Sequence edits in a minibinder designed against a Tll0287-like domain-containing protein

The target was a Tll0287-like domain-containing protein from a Flavobacteriales bacterium.

Target sequence: MRHLFATAALTALLASCTAPEAPFDEAAAIQRGQGIAKATFQQLSTRLQGAMAEGGPPGALGYCSVAALPLVDSLSAVQGVRIKRTSDRLRAPHDAPDADERRRLDQVLAMLAEGAKPIDIPPQALVLGDSIAFYQPILINMPNCLKCHGTPGLEVDSATSAMLARKYPGDKATGYAVGDFRGLWSIRWKR

Starting minibinder sequence: EYSEAFEELFAEFAAKWNEFFEEFDEEGGMDENDLQQFMYEKMRDEFPDADEEDMLDVMAVFFPN

Folding the sequences together gives this model.
Amino acid sequence: MRHLFATAALTALLASCTAPEAPFDEAAAIQRGQGIAKATFQQLSTRLQGAMAEGGPPGALGYCSVAALPLVDSLSAVQGVRIKRTSDRLRAPHDAPDADERRRLDQVLAMLAEGAKPIDIPPQALVLGDSIAFYQPILINMPNCLKCHGTPGLEVDSATSAMLARKYPGDKATGYAVGDFRGLWSIRWKR
Amino acid sequence: EYSEAFEELFAEFAAKWNEFFEEFDEEGGMDENDLQQFMYEKMRDEFPDADEEDMLDVMAVFFPN
């Protein structure tokens, strides 16, 4: 009797205290990553509206100058979440891809080279060390984006080209068309 | 240098941004690419007399890829 009682009690306690971590759920991670990106964009837009209420909208040349970078970094202060936008064709050097971001960018470029349409490139989430990494494609969605990202001497006028060359001397983010793949949301949180 | 028409459109759209964003969210919208299309359509529907170039310029301010 004493052996059976002790074994049963110990087994129940150990099972309760040592339950394994749940298997990785990619769909749930994608939903969370998309929710974080959406909430981040709304917070950026709210702060942008506040700034514009005080100083008015930026000039036409100003909106090509990725003014949101420092704001995205400050909003990454949500505990355990790192929020970034990256690309294989950088405008701002700050957005340079890390090793796993480069891996996903290369996968996307290979899919495009095989004839995939940019709109059909799926989001991805994966376990990366002790974290979850989430990647969401960013596209050139509107014709007016081409004022900043189109062909120099066509959609990108000479004043804009001169400003971009001055502010971003290594700029690679021109020559796009509507529908093109621009880059990735890159969001990470601790598992 | 912005026209008076652009500045009026910008101010009115900015004032409705949170309302439109809540609609996008309630419809289950998650993707920024879909959000851009949604916001352009809301602006066009809400301000049908606005010039298309002014609408696209407002979009460029809010979505500075």
């Amino acid at each position: 009797m004493r052996h059976l009682f002790a074994t049963a009690a110990l087994t129940a306690l150990l099972a309760s205290c040592t339950a394994p971590e749940a298997p990785f759920d990619e769909a749930a991670a994608i939903q969370r990553g998309q929710g974080i990106a959406k909430a981040t964009f709304q917070q950026l837009s709210t702060r942008l509206q506040g700034a514009m209420a005080e100083g008015g909208p930026p000039g036409a040349l100003g909106y090509c100058s990725v003014a949101a970078l420092p704001l995205v970094d400050s909003l990454s202060a949500v505990q355990g979440v790192r929020i970034k936008r990256t690309s294989d064709r950088l405008r701002a050097p700050h957005d340079a891809p890390d090793a796993d971001e480069r891996r996903r960018l290369d996968q996307v470029l290979a899919m495009l080279a095989e004839g995939a349409k940019p709109i059909d490139i799926p989001p991805q989430a994966l376990v990366l060390g002790d974290s979850i990494a989430f990647y969401q494609p960013i596209l050139i969605n509107m014709p007016n984006c081409l004022k900043c990202h189109g062909t120099p001497g066509l959609e990108v006028d000479s004043a804009t080209s001169a400003m971009l060359a001055r502010k971003y001397p290594g700029d690679k983010a021109t020559g796009y068309a509507v529908g093109d793949f621009r880059g990735l949301w890159s969001i990470r949180w601790k598992r | 240098e912005y026209s008076e028409a652009f500045e009026e459109l910008f101010a009115e759209f900015a004032a409705k941004w949170n309302e439109f964003f809540e609609e996008f969210d309630e419809e289950g919208g998650m993707d920024e690419n879909d959000l851009q299309q949604f916001m352009y359509e809301k602006m066009r529907d809400e301000f049908p007399d606005a010039d298309e170039e002014d609408m696209l310029d407002v979009m460029a301010v809010f979505f500075p890829n």

All structures and all effects on binding described here were predicted by computation, and none was measured.

The Ala14Leu variant was favored by the calculation. Ala14, in the binder's first helix, had only grazed target Gln49, whereas leucine lay against target Leu48, Gln49 and Met52. The longer nonpolar side chain probably filled a largely hydrophobic patch that alanine could not reach. The binder also shifted, bringing its Tyr2 and Phe6 onto target Leu61. This variant became the parent sequence.

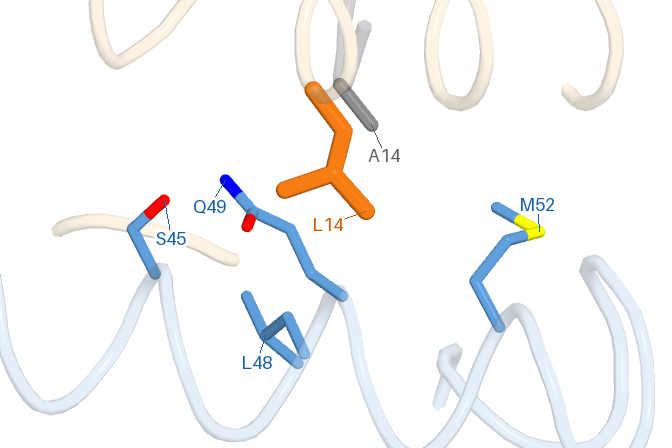
Ala14Leu, with the old side chain in gray, the new one in orange, and target Ser45, Leu48, Gln49 and Met52 in blue. Dashes in these pictures mark polar contacts in a single prediction; some don't hold up in repeat predictions, and the text doesn't count them.

With Trp17Ala, predicted affinity increased. The tryptophan, also in the first helix, had rested on target Phe41 and Ser45 and hydrogen-bonded to Gln42; alanine only brushed Ser45. Binder Phe21 now met target Phe41, and binder Pro64 met target Leu44, suggesting that removal of the bulky ring let other residues settle against this target helix. The edit was kept.

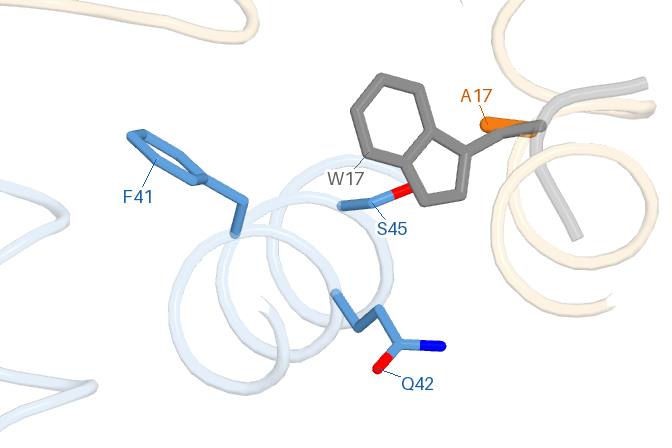
Trp17Ala beside target Phe41, Gln42 and Ser45.

Asn65Trp was disfavored by the calculation. The binder's terminal asparagine had hydrogen-bonded to the target's Leu139 backbone and His149 side chain. Tryptophan gave up those bonds for a broad contact including target Arg85, Ile138 and Arg182 and a hydrogen bond to Asp95. Neighboring binder Pro64 lost its hold on target Leu44 and Arg85, so the large ring may have displaced the tail. Asn65 was retained.

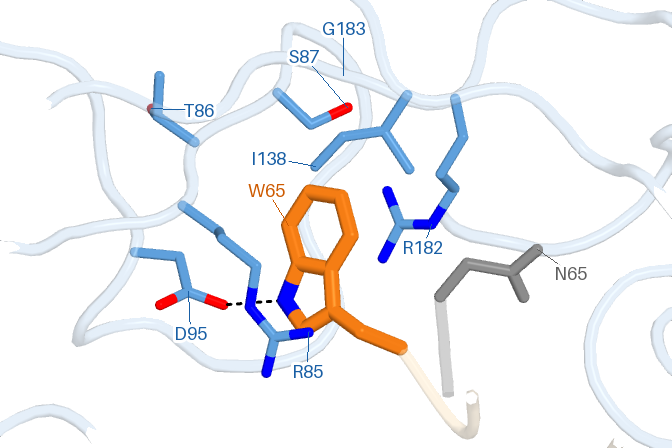
Asn65Trp among target residues including Arg85, Asp95, Ile138 and Arg182.

Predicted affinity decreased sharply with Met30Tyr. Methionine, in the loop after the binder's first helix, had touched target Gln31 and Gln34. Tyrosine lay against target Gln34, Ala37 and Lys38 and added a backbone hydrogen bond to Gln34, while binder Asn65 lost contacts with target Cys145 and His149. A rigid ring may suit this mostly polar site poorly, although the contacts did not explain the size of the loss. The edit was discarded.

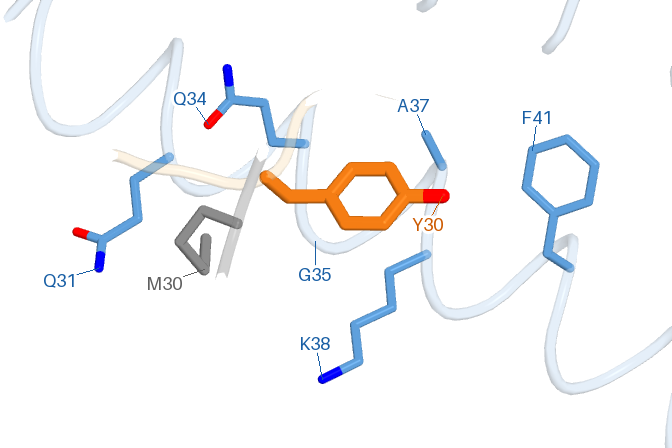
Met30Tyr near target Gln31, Gln34, Ala37 and Lys38.

The calculation disfavored Pro64Asp. Proline, in the binder's tail, had rested on target Leu44 and made a backbone hydrogen bond to Arg85. Aspartate instead touched target Cys145 and hydrogen-bonded to His149, and binder Phe10 and Leu14 came away from target Met52. Proline's rigid, nonpolar ring probably seated the tail in a way that aspartate could not, and it stayed in the parent sequence.

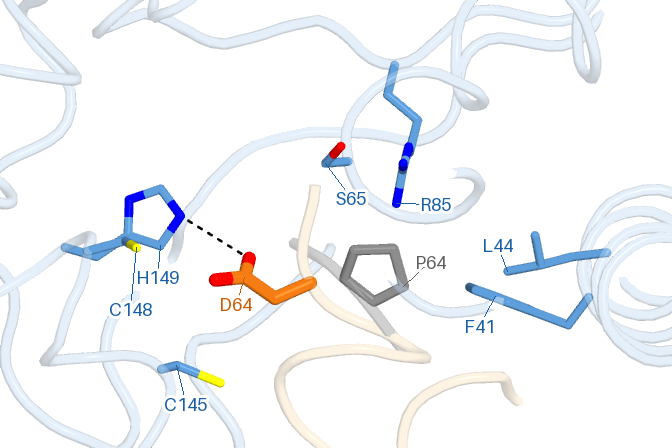
Pro64Asp with target residues including Leu44, Arg85, Cys145 and His149.

For Asp57His, predicted affinity decreased. Asp57, in the binder's third helix, had formed a salt bridge with target Lys147 and a hydrogen bond with Asn144. Histidine made no lasting contact with the target, presumably because it lacked the negative charge that paired with the lysine. The aspartate was kept.

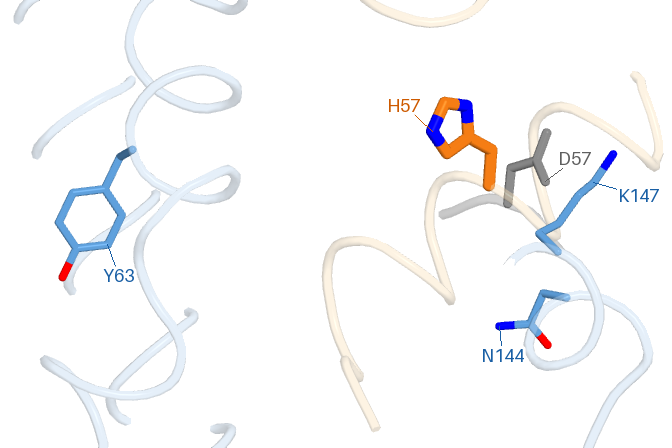
Asp57His near target Tyr63, Asn144 and Lys147.

Val61Pro was strongly disfavored by the calculation. Valine, late in the binder's third helix, had lain against target Leu61; proline met target Met52 and Tyr63 instead. The binder moved, and its Phe6 and Phe10 also left target Leu61. Proline cannot donate a helical backbone hydrogen bond and may have distorted this segment. The variant was set aside.

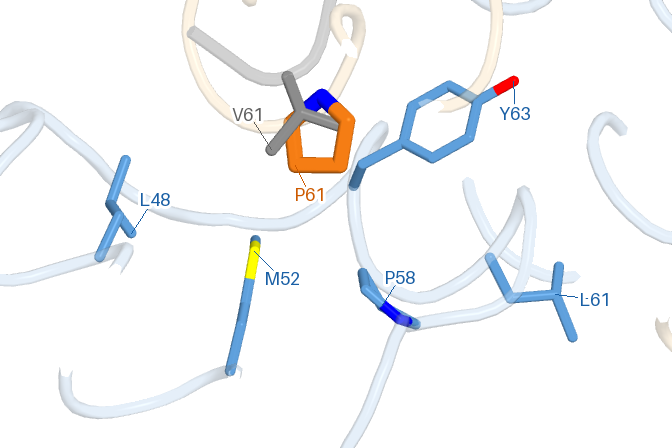
Val61Pro with target residues including Met52, Leu61 and Tyr63.

Phe21Asn led to a decrease in predicted affinity. In the binder's first helix, phenylalanine had covered target Phe41 and Gln42, whereas asparagine reached only Phe41. A small polar amide was probably a poor substitute for an aromatic ring against this hydrophobic residue. Phe21 remained.

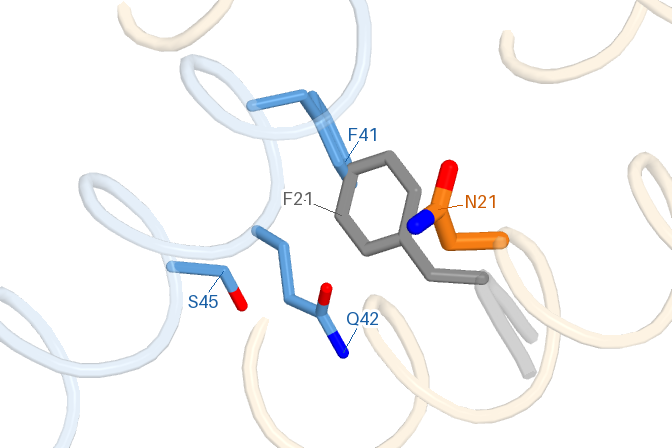
Phe21Asn beside target Phe41, Gln42 and Ser45.

The Val61Phe variant was disfavored by the calculation. Phenylalanine preserved the contact with target Leu61 and added one with target Cys64, but binder Asn65 lost its side-chain interactions with target Cys145 and His149. The ring may have been too large to fit without disturbing the nearby tail. Valine was again retained.

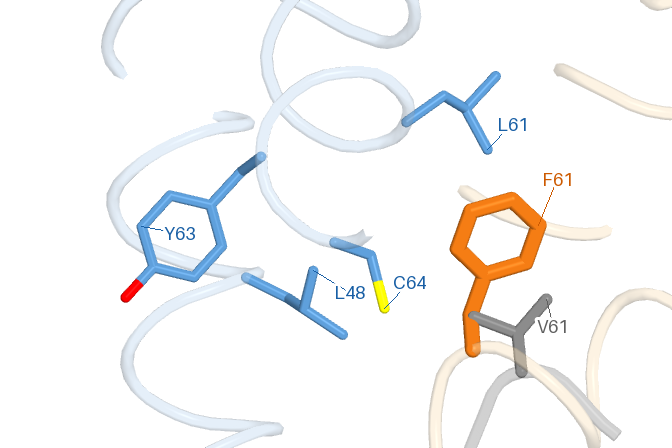
Val61Phe near target Leu48, Leu61, Tyr63 and Cys64.

With Pro64Gly, predicted affinity decreased markedly. Glycine lost proline's contact with target Leu44 and its backbone hydrogen bond to Arg85, which it now only skimmed. As with aspartate here, binder Phe10 and Leu14 separated from target Met52, suggesting that a looser tail affected how the whole binder sat. The edit was not adopted.

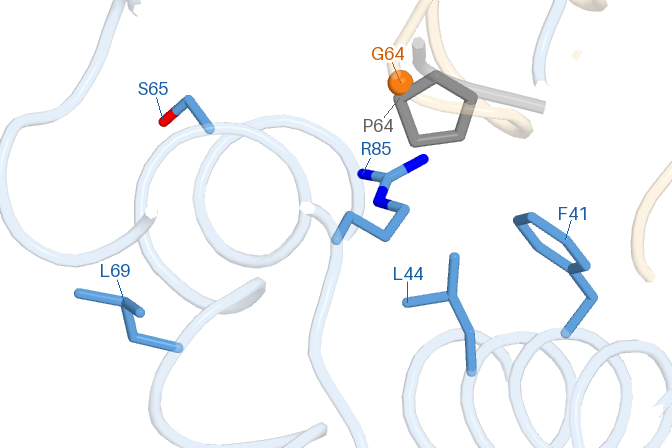
Pro64Gly with target residues including Phe41, Leu44 and Arg85.

The calculation favored Met30Gln. Glutamine kept the loop's contact with target Gln34 but not Gln31. Nearby, binder Asp31 gained a hydrogen bond to target Gln136, and binder Asn33 one to the target Pro137 backbone. Those bonds had also appeared in disfavored variants, so they were an incomplete explanation; a flexible polar side chain may simply suit this site better than methionine or tyrosine. The variant became the parent sequence.

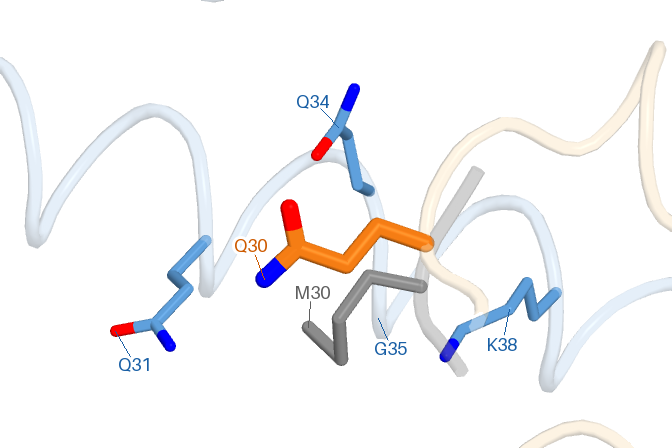
Met30Gln near target Gln31, Gln34 and Lys38.

Predicted affinity increased with Glu32Pro/Ala60Leu. At the start of the binder's second helix, glutamate had touched target Phe41 and hydrogen-bonded to Trp185; proline instead lay against target Ala37 and Gln136. In the third helix, alanine had made no stable contact, whereas leucine reached target Asn144 and Cys145. Proline is often well tolerated in a helix's first turn, and leucine plausibly filled a gap, but their contributions could not be separated. Both edits were carried forward.

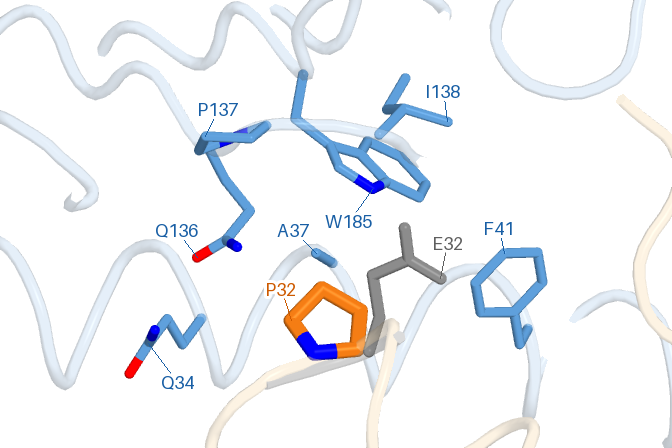
The Glu32Pro edit with target residues including Ala37, Phe41, Gln136 and Trp185.

Ala15Glu left predicted affinity essentially unchanged. Neither residue at this position in the binder's first helix made a persistent contact with the target, so the added charge probably faced solvent. The parent sequence stayed as it was.

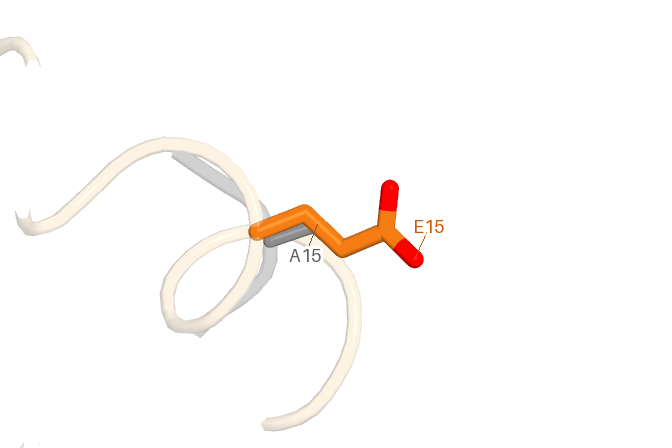
Ala15Glu, with no target residue close enough to be drawn.

Gln30Glu was neither favored nor disfavored by the calculation. In the current parent sequence, glutamine only grazed target Gln31, Gln34 and Lys38, and glutamate was similarly loose against the latter two. No salt bridge to the lysine appeared, consistent with a site that accepted a flexible polar residue with or without a negative charge. Gln30 was kept.

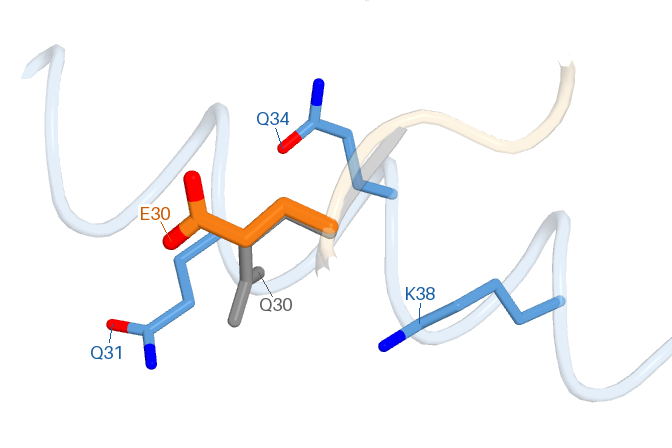
Gln30Glu near target Gln31, Gln34 and Lys38.

Predicted affinity was about the same with Gln37Ile. Glutamine, in the binder's second helix, had made glancing contact with target Met142, and isoleucine did little more with Asn141 and Met142. The position was probably too peripheral for a hydrophobic side chain to help, and the edit was dropped.

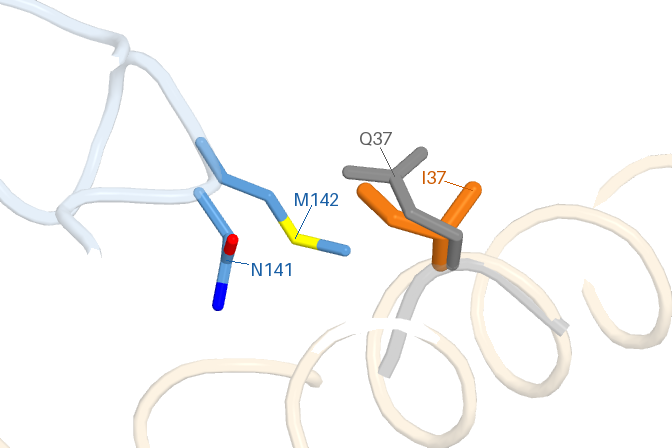
Gln37Ile beside target Asn141 and Met142.

Pro64Gly, made this time in the updated parent sequence, was strongly disfavored by the calculation. Proline had rested on target Leu44 and Leu71 and made its backbone hydrogen bond to Arg85, whereas glycine only brushed target Leu69. Binder Phe10 and Leu14 again lost target Met52, supporting the inference that the proline helped position the binder. Pro64 was retained.

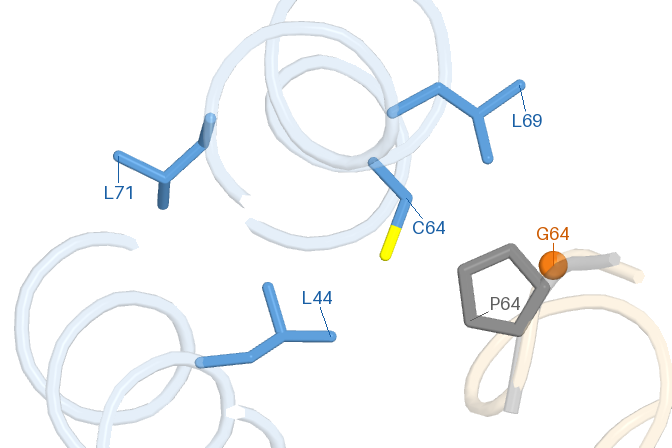
Pro64Gly with target Leu44, Cys64, Leu69 and Leu71.

Glu7Gln made no appreciable difference to predicted affinity. Both side chains, early in the binder's first helix, lay against target Pro57, a contact that presumably depended on their similar shape rather than on charge. The edit was not carried forward.

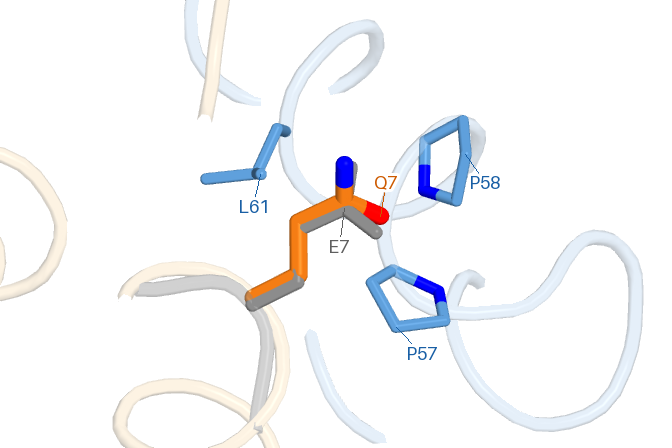
Glu7Gln near target Pro57, Pro58 and Leu61.

The best design overall was Ala14Leu/Trp17Ala/Met30Gln/Glu32Pro/Ala60Leu. The calculation strongly favored it over the starting sequence, and its interface was modelled with confidence.

Final minibinder sequence: EYSEAFEELFAEFLAKANEFFEEFDEEGGQDPNDLQQFMYEKMRDEFPDADEEDMLDVMLVFFPN

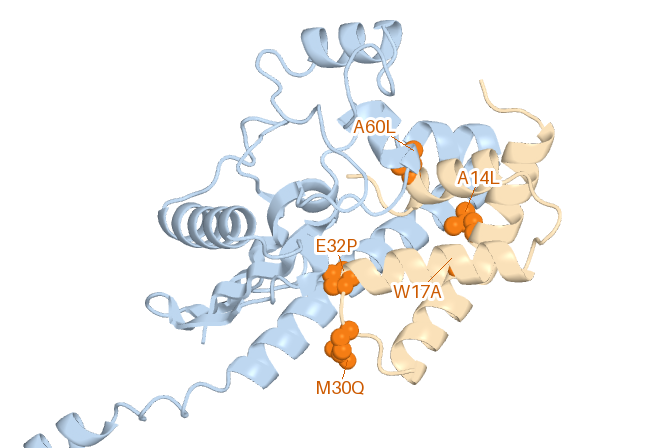
The final complex, with the target in pale blue, the binder in pale orange and the side chains that differ from the start as orange spheres.

Overall, the predictions favored well-fitted nonpolar side chains against the target's helices. These were leucine at binder position 14 against target Leu48 and Met52, an aromatic ring at 21 against target Phe41, and a compact valine at 61 against target Leu48 and Leu61, with room left by alanine at 17. In the binder's tail, they favored proline at 64 against target Leu44 and Leu71, followed by asparagine near target Cys145 and His149. Among polar positions, they favored aspartate at 57 for target Lys147 and Asn144, and a flexible polar residue at 30. Proline at 32 and leucine at 60 were favored as a pair, while the edits tried at 7, 15 and 37 mattered little.

The calculation argued against large aromatic residues at binder positions 17, 30, 61 and 65, even where they touched more of the target. It also disfavored proline at 61, aspartate and especially glycine at 64, and loss of the ring at 21 or the negative charge at 57.